# Mutational analysis of a minibinder against ribosomal-protein-alanine N-acetyltransferase

Target sequence: MTPGLTLKTYEEGERNAMSDAMEIMGRAFDPAFGEAWTLPQLAGVMTMPGTWLTIARIDAAPVGFALVRSVLDECELLLLAVSPLWRGRGIGEALLLDSLRTARRRGITSMNLEVRASNTAIRLYEKAGFEYVHRRPGYYRGNDGQLHDALSFRIDMLR

Starting binder sequence: SFEKILKKRFGEKFYKKFKKALKKANKVLDLAKKEGNKEYMEKAEDELDDLLDISLQARKKLSKKEREEVVKEAEEDLEEIEKEVDEELEELEQ

The target is a ribosomal-protein-alanine N-acetyltransferase from Sphingomonadales. Its site combines a basic helix (R101, R104, R105), neighboring leucines (L97, L100), the region around G129 and the C-terminal segment I155 to R159. The 94-residue helical binder engages it mainly through helix 3.

Structures and binding changes are computed, not measured, with each variant judged by how a structure-predicting model rates its interface. All mutations are in the binder, and the parent is the best design at that point.

## 1. D53→Y and E80→K

Binder D53, in helix 3, forms a salt bridge with target R101, while E80 in helix 4 has no stable contact. The pair is predicted to be beneficial and is carried forward. Y53 only grazes target L97, and binder L52 loses contact with R101. The salt bridge appears dispensable, but the contacts do not explain the gain.

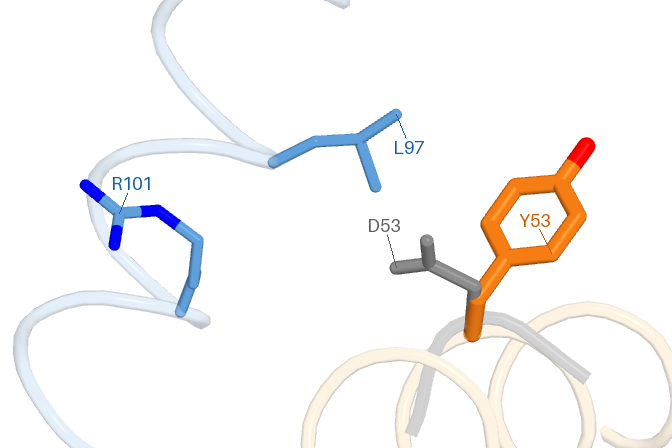
D53→Y near target L97 and R101, with the old side chain gray, the new one orange and target residues blue. These views use one predicted model apiece and draw its polar contacts as dashes; the text counts only contacts that most of the models share.

## 2. F2→W and R59→Q

F2 in helix 1 rests against target L158. R59 in helix 3 contacts target G129 and I155 and hydrogen-bonds to the D156 backbone. The result is neutral by the score, and the parent stays. W2 adds packing and a backbone hydrogen bond at target M157, whereas Q59 keeps only G129, so gains and losses may cancel.

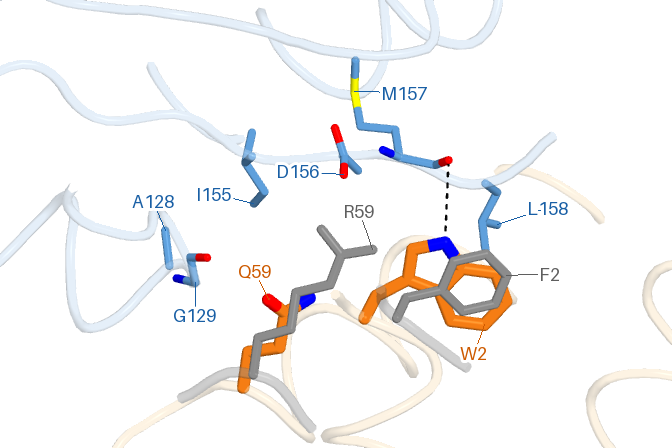
F2→W and R59→Q with target G129 and I155 to L158.

## 3. S55→Q and R59→Q

S55 in helix 3 brushes target L158, and R59 lies against target G129, I155 and D156. Predicted binding is essentially unchanged, so neither mutation is kept. The longer Q55 hydrogen-bonds to the target backbone at D156 and L158 and contacts M157. Q59 retains only I155, possibly offsetting these additions.

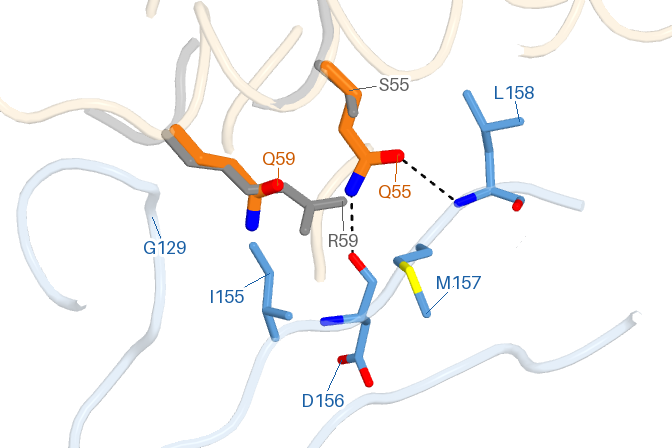
S55→Q and R59→Q with target G129 and I155 to L158.

## 4. L29→Y and Y53→D

L29 in helix 2 has no persistent target contact, and Y53 lightly touches target L97. The calculation strongly disfavors this variant. D53 regains its salt bridge with target R101, while Y29 stays uninvolved. Together with variant 1, this suggests that tyrosine suits position 53 better, although neither comparison isolates it.

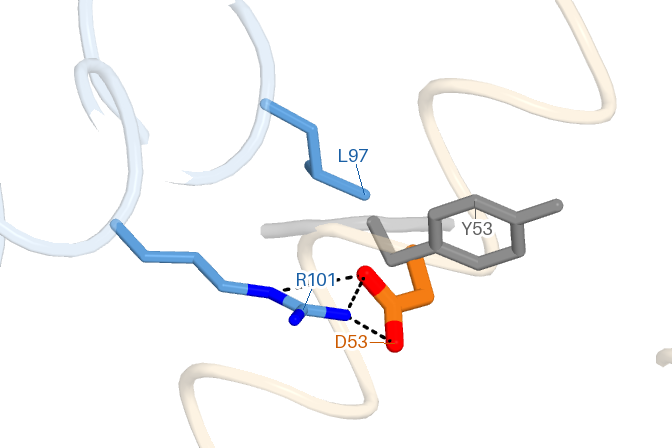
Y53→D beside target L97 and R101.

## 5. E45→A and K61→G

E45 in helix 3 makes a salt bridge and a backbone hydrogen bond with target R104 and contacts R105. Loop residue K61 has no regular partner. Predicted binding is much weaker, and the binder cannot be placed reliably. Losing a carboxylate beside the arginines is a plausible cause, though glycine may also loosen the loop.

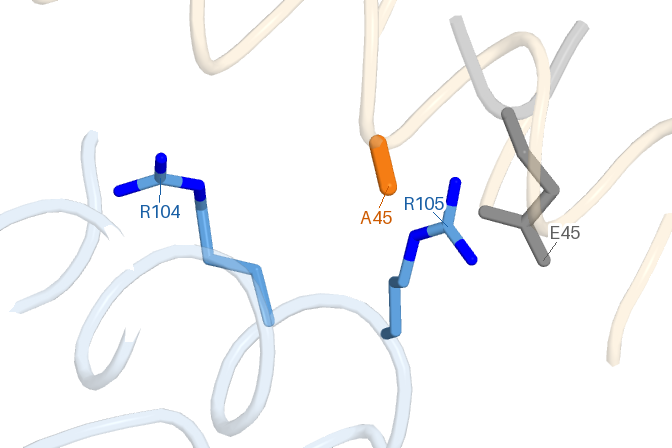
E45→A with target R104 and R105.

## 6. N26→D and R59→M

N26 in helix 2 hydrogen-bonds to the backbone of target R159, and R59 to that of target D156. The variant is far inferior by the score, and its binding geometry is uncertain. Neither new side chain can donate a hydrogen bond, and aspartate may be repelled by the carboxylate ending the target chain.

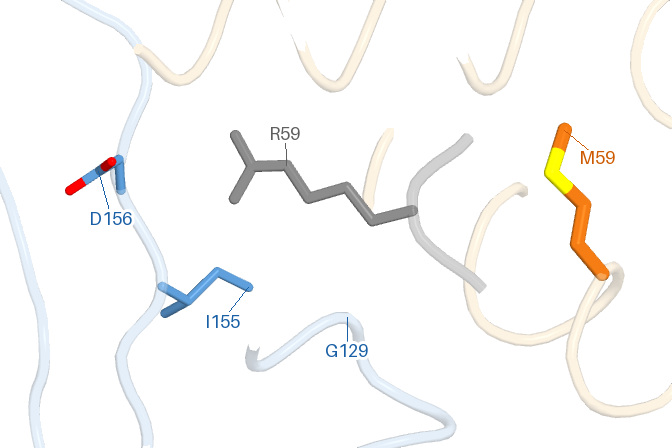
R59→M, overlaid on the parent's pose, with target G129, I155 and D156.

## 7. L56→F and R59→K

L56 in helix 3 sits against target L100, and R59 meets target G129, I155 and D156. The combination is predicted to be neutral and is not retained. F56 spreads across target E93, L97, L100 and A128, K59 shifts to K127, and binder L52 trades R104 for L97 and R101. The larger ring seems to be accommodated, but the rearrangement brings no net gain.

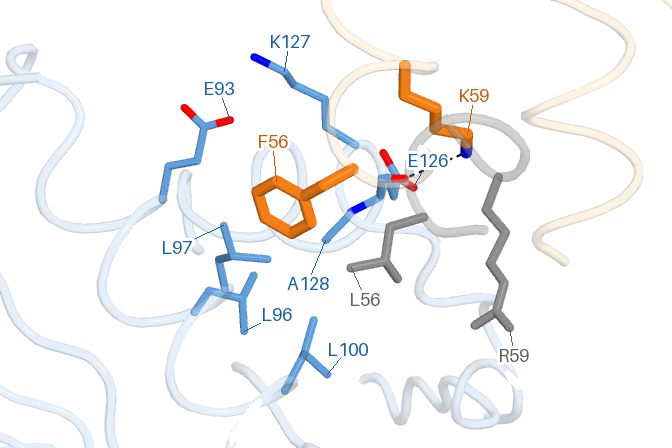
L56→F and R59→K with target E93, L97, L100, K127 and A128.

## 8. F2→W and S55→Q

F2 and S55 both touch target L158, the serine only faintly. The calculation favors this variant, which becomes the parent. W2 lies along target D156 to L158, with backbone hydrogen bonds at D156 and M157, and Q55 bonds to the D156 and L158 backbone. Binder R59 gains salt bridges with target E131 and D156. Both new side chains probably suit this segment because they can reach its exposed backbone. Each was neutral alongside R59→Q, so either they work together or that mutation masked their benefit.

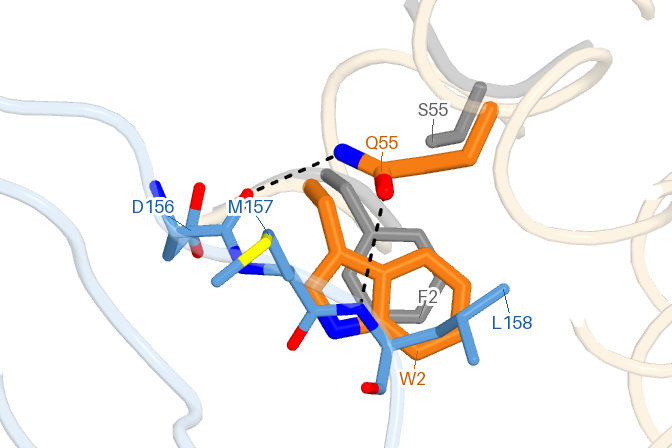
F2→W and S55→Q against target D156, M157 and L158.

## 9. D49→W and R59→D

D49 in helix 3 contacts target R101 and forms salt bridges with R104 and R105, while R59 pairs with target E131 and D156. The mutations are predicted to be highly deleterious, leaving no dependable model of the complex. Tryptophan puts uncharged bulk among the arginines, and D59 would face acidic residues. Either could account for the loss.

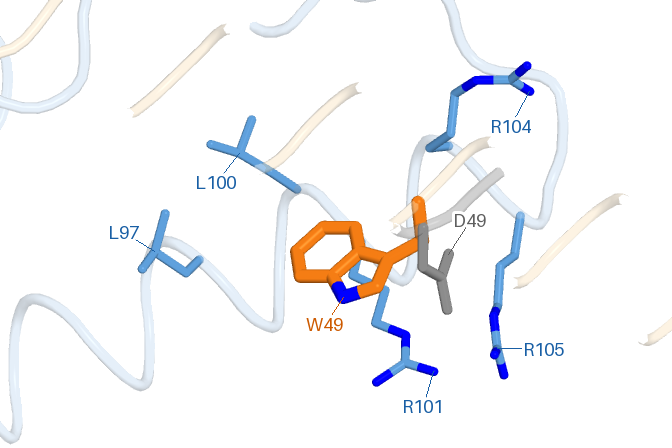
D49→W with target L97, L100, R101, R104 and R105.

## 10. D49→E and K60→S

D49 bridges target R104 and R105, and loop residue K60 skims target E93 and K127. Predicted binding weakens sharply, and the binder's placement is unresolved. Glutamate preserves the charge, so side-chain length may matter at position 49, but a contribution from K60→S cannot be excluded.

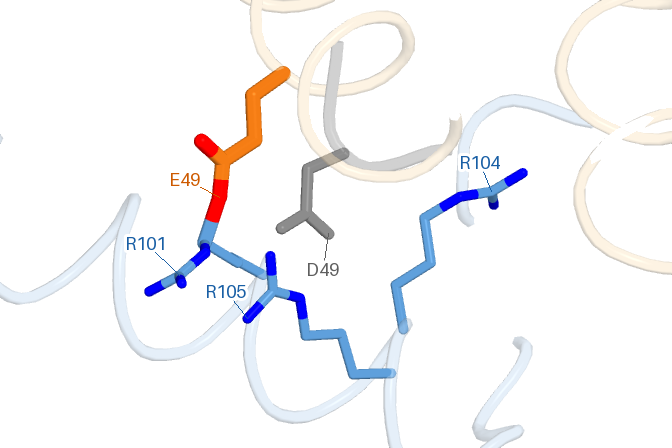
D49→E among target R101, R104 and R105.

## 11. F18→V and D46→E

F18 in helix 2 leans on target L158, and D46 in helix 3 forms a salt bridge with target R105. The variant is inferior by the score. V18 no longer reaches the target, E46 scarcely meets R105, and binder W2 loses its D156 contacts and its packing on M157. Both patches appear to loosen.

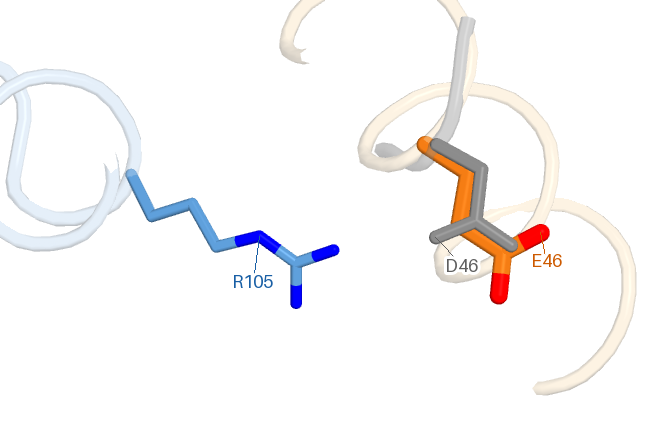
D46→E beside target R105.

## 12. L51→Q and K60→N

L51 in helix 3 makes marginal contact with target L158, as K60 does with target E93 and K127. The pair is heavily disfavored by the calculation and yields no trustworthy pose. Such light contacts do not explain the loss, although L51 might support the binder's own fold.

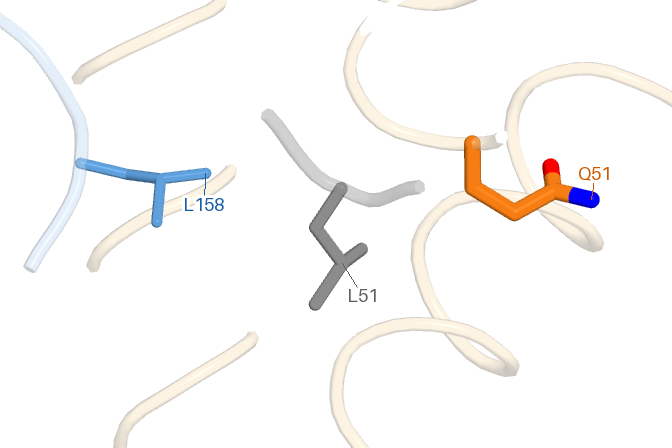
L51→Q, overlaid on the parent's pose, near target L158.

## 13. D49→L and L52→R

D49 pairs with target R104 and R105, and L52, a helical turn away, nestles against target R104, M157 and L158. Predicted binding is far weaker, with no well-defined complex. Removing an acid and adding an arginine probably repels the basic helix while disrupting nonpolar packing.

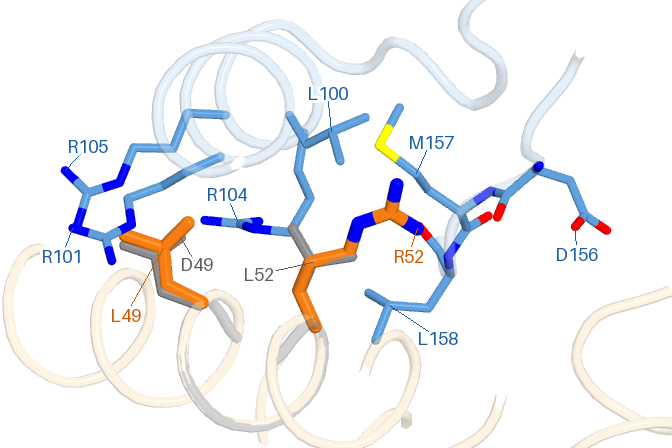
D49→L and L52→R, overlaid on the parent's pose, with target R101, R104, R105, M157 and L158.

## 14. K23→D and R59→Q

K23 in helix 2 makes no lasting target contact. R59 forms salt bridges with target E131 and D156, bonds to the G129 backbone and touches I155. The variant is superior by the score and becomes the parent. D23 has no partner and Q59 makes only glancing contacts, so direct interactions do not explain the gain. A more negative binder may better complement the arginine-rich site.

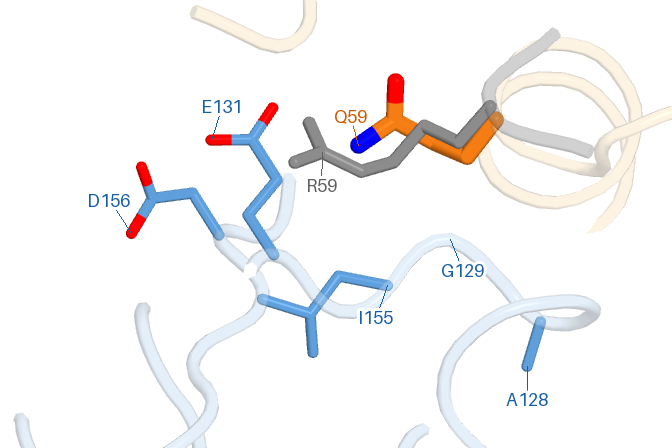
R59→Q with target A128, G129, E131, I155 and D156.

## 15. D49→E and L51→V

D49 engages target R101, R104 and R105, and L51 just reaches target L158. The calculation disfavors the pair by a wide margin. V51 settles against L158, but E49 keeps only the R105 salt bridge, and binder E45 loses its backbone hydrogen bond with R104. As in variant 10, glutamate may be too long here, though it is again not tested alone.

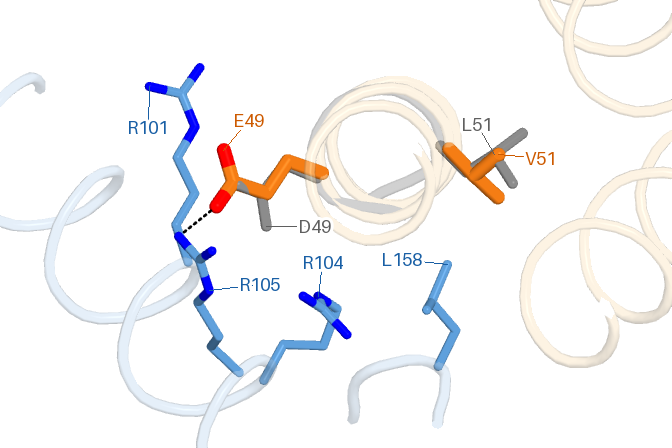
D49→E and L51→V with target R101, R104, R105 and L158.

## 16. L22→F and Q55→Y

L22 in helix 2 contacts target L158, and Q55 bonds to the target backbone at D156 and L158. The change is predicted to be strongly deleterious. F22 adds contact with target R159, but Y55 loses the L158 hydrogen bond and binder N26 loses its bond to R159. The added rings may crowd the target's tail.

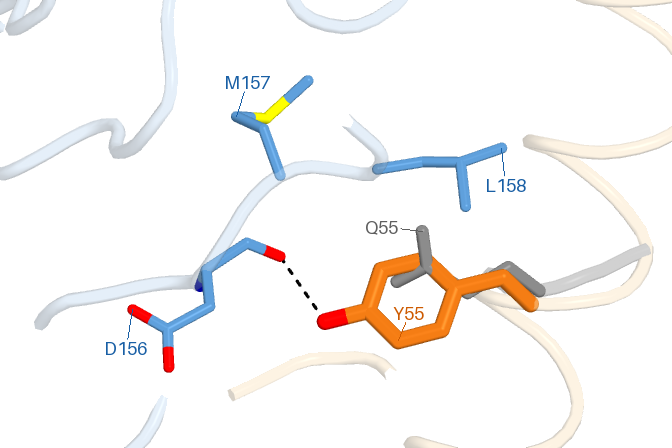
Q55→Y against target D156, M157 and L158.

## 17. Q59→K and K61→E

Q59 loosely borders target A128, G129, I155 and D156, while K61 grazes target E126 and K127. Predicted binding is weaker, and the parent stands. K59 rests on G129 and I155, and E61 remains barely in reach of K127. These contacts offer no clear reason for the decline.

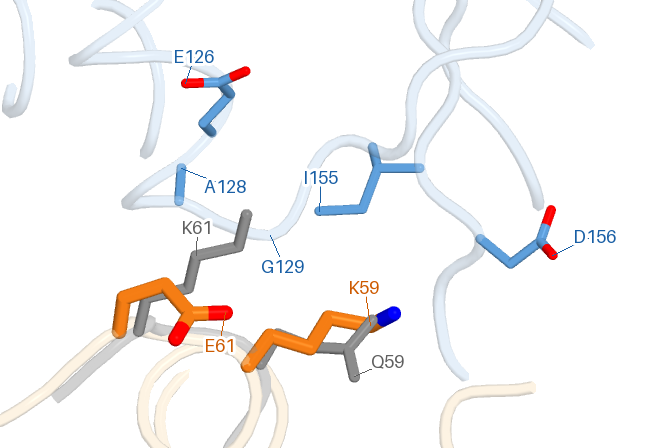
Q59→K and K61→E with target E126, A128, G129, I155 and D156.

## Final design and site preferences

Variant 14 is the best design and is far superior to the start by the score. It carries F2→W, K23→D, D53→Y, S55→Q, R59→Q and E80→K.

Final binder sequence: SWEKILKKRFGEKFYKKFKKALDKANKVLDLAKKEGNKEYMEKAEDELDDLLYIQLQAQKKLSKKEREEVVKEAEEDLEKIEKEVDEELEELEQ

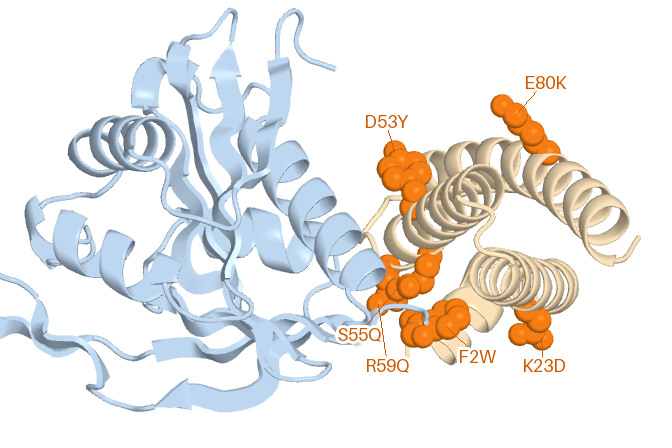
The final complex, with the target pale blue, the binder pale orange and side chains that differ from the start as orange spheres.

The predictions favor an acidic face against target R104 and R105, supplied by binder E42, E45, D46 and D49. The short aspartate at 49 appears especially important, since every variant replacing it fares much worse, even with glutamate. Next to it, binder leucines 48, 52 and 56 provide nonpolar packing against the target helix.

At the target's tail, the predictions favor hydrophobic side chains around L158 (binder W2, F18, L22 and L52) and amides that hydrogen-bond to the backbone (binder N26 and Q55). Salt bridges from binder positions 53 and 59 appear unnecessary, and the preferred design has tyrosine and glutamine there.

The calculation argues against removing or lengthening the central acids, making positions 51 or 52 polar, shrinking F18, and placing rings at both 22 and 55. Because all mutations come in pairs, these preferences for individual positions remain inferences.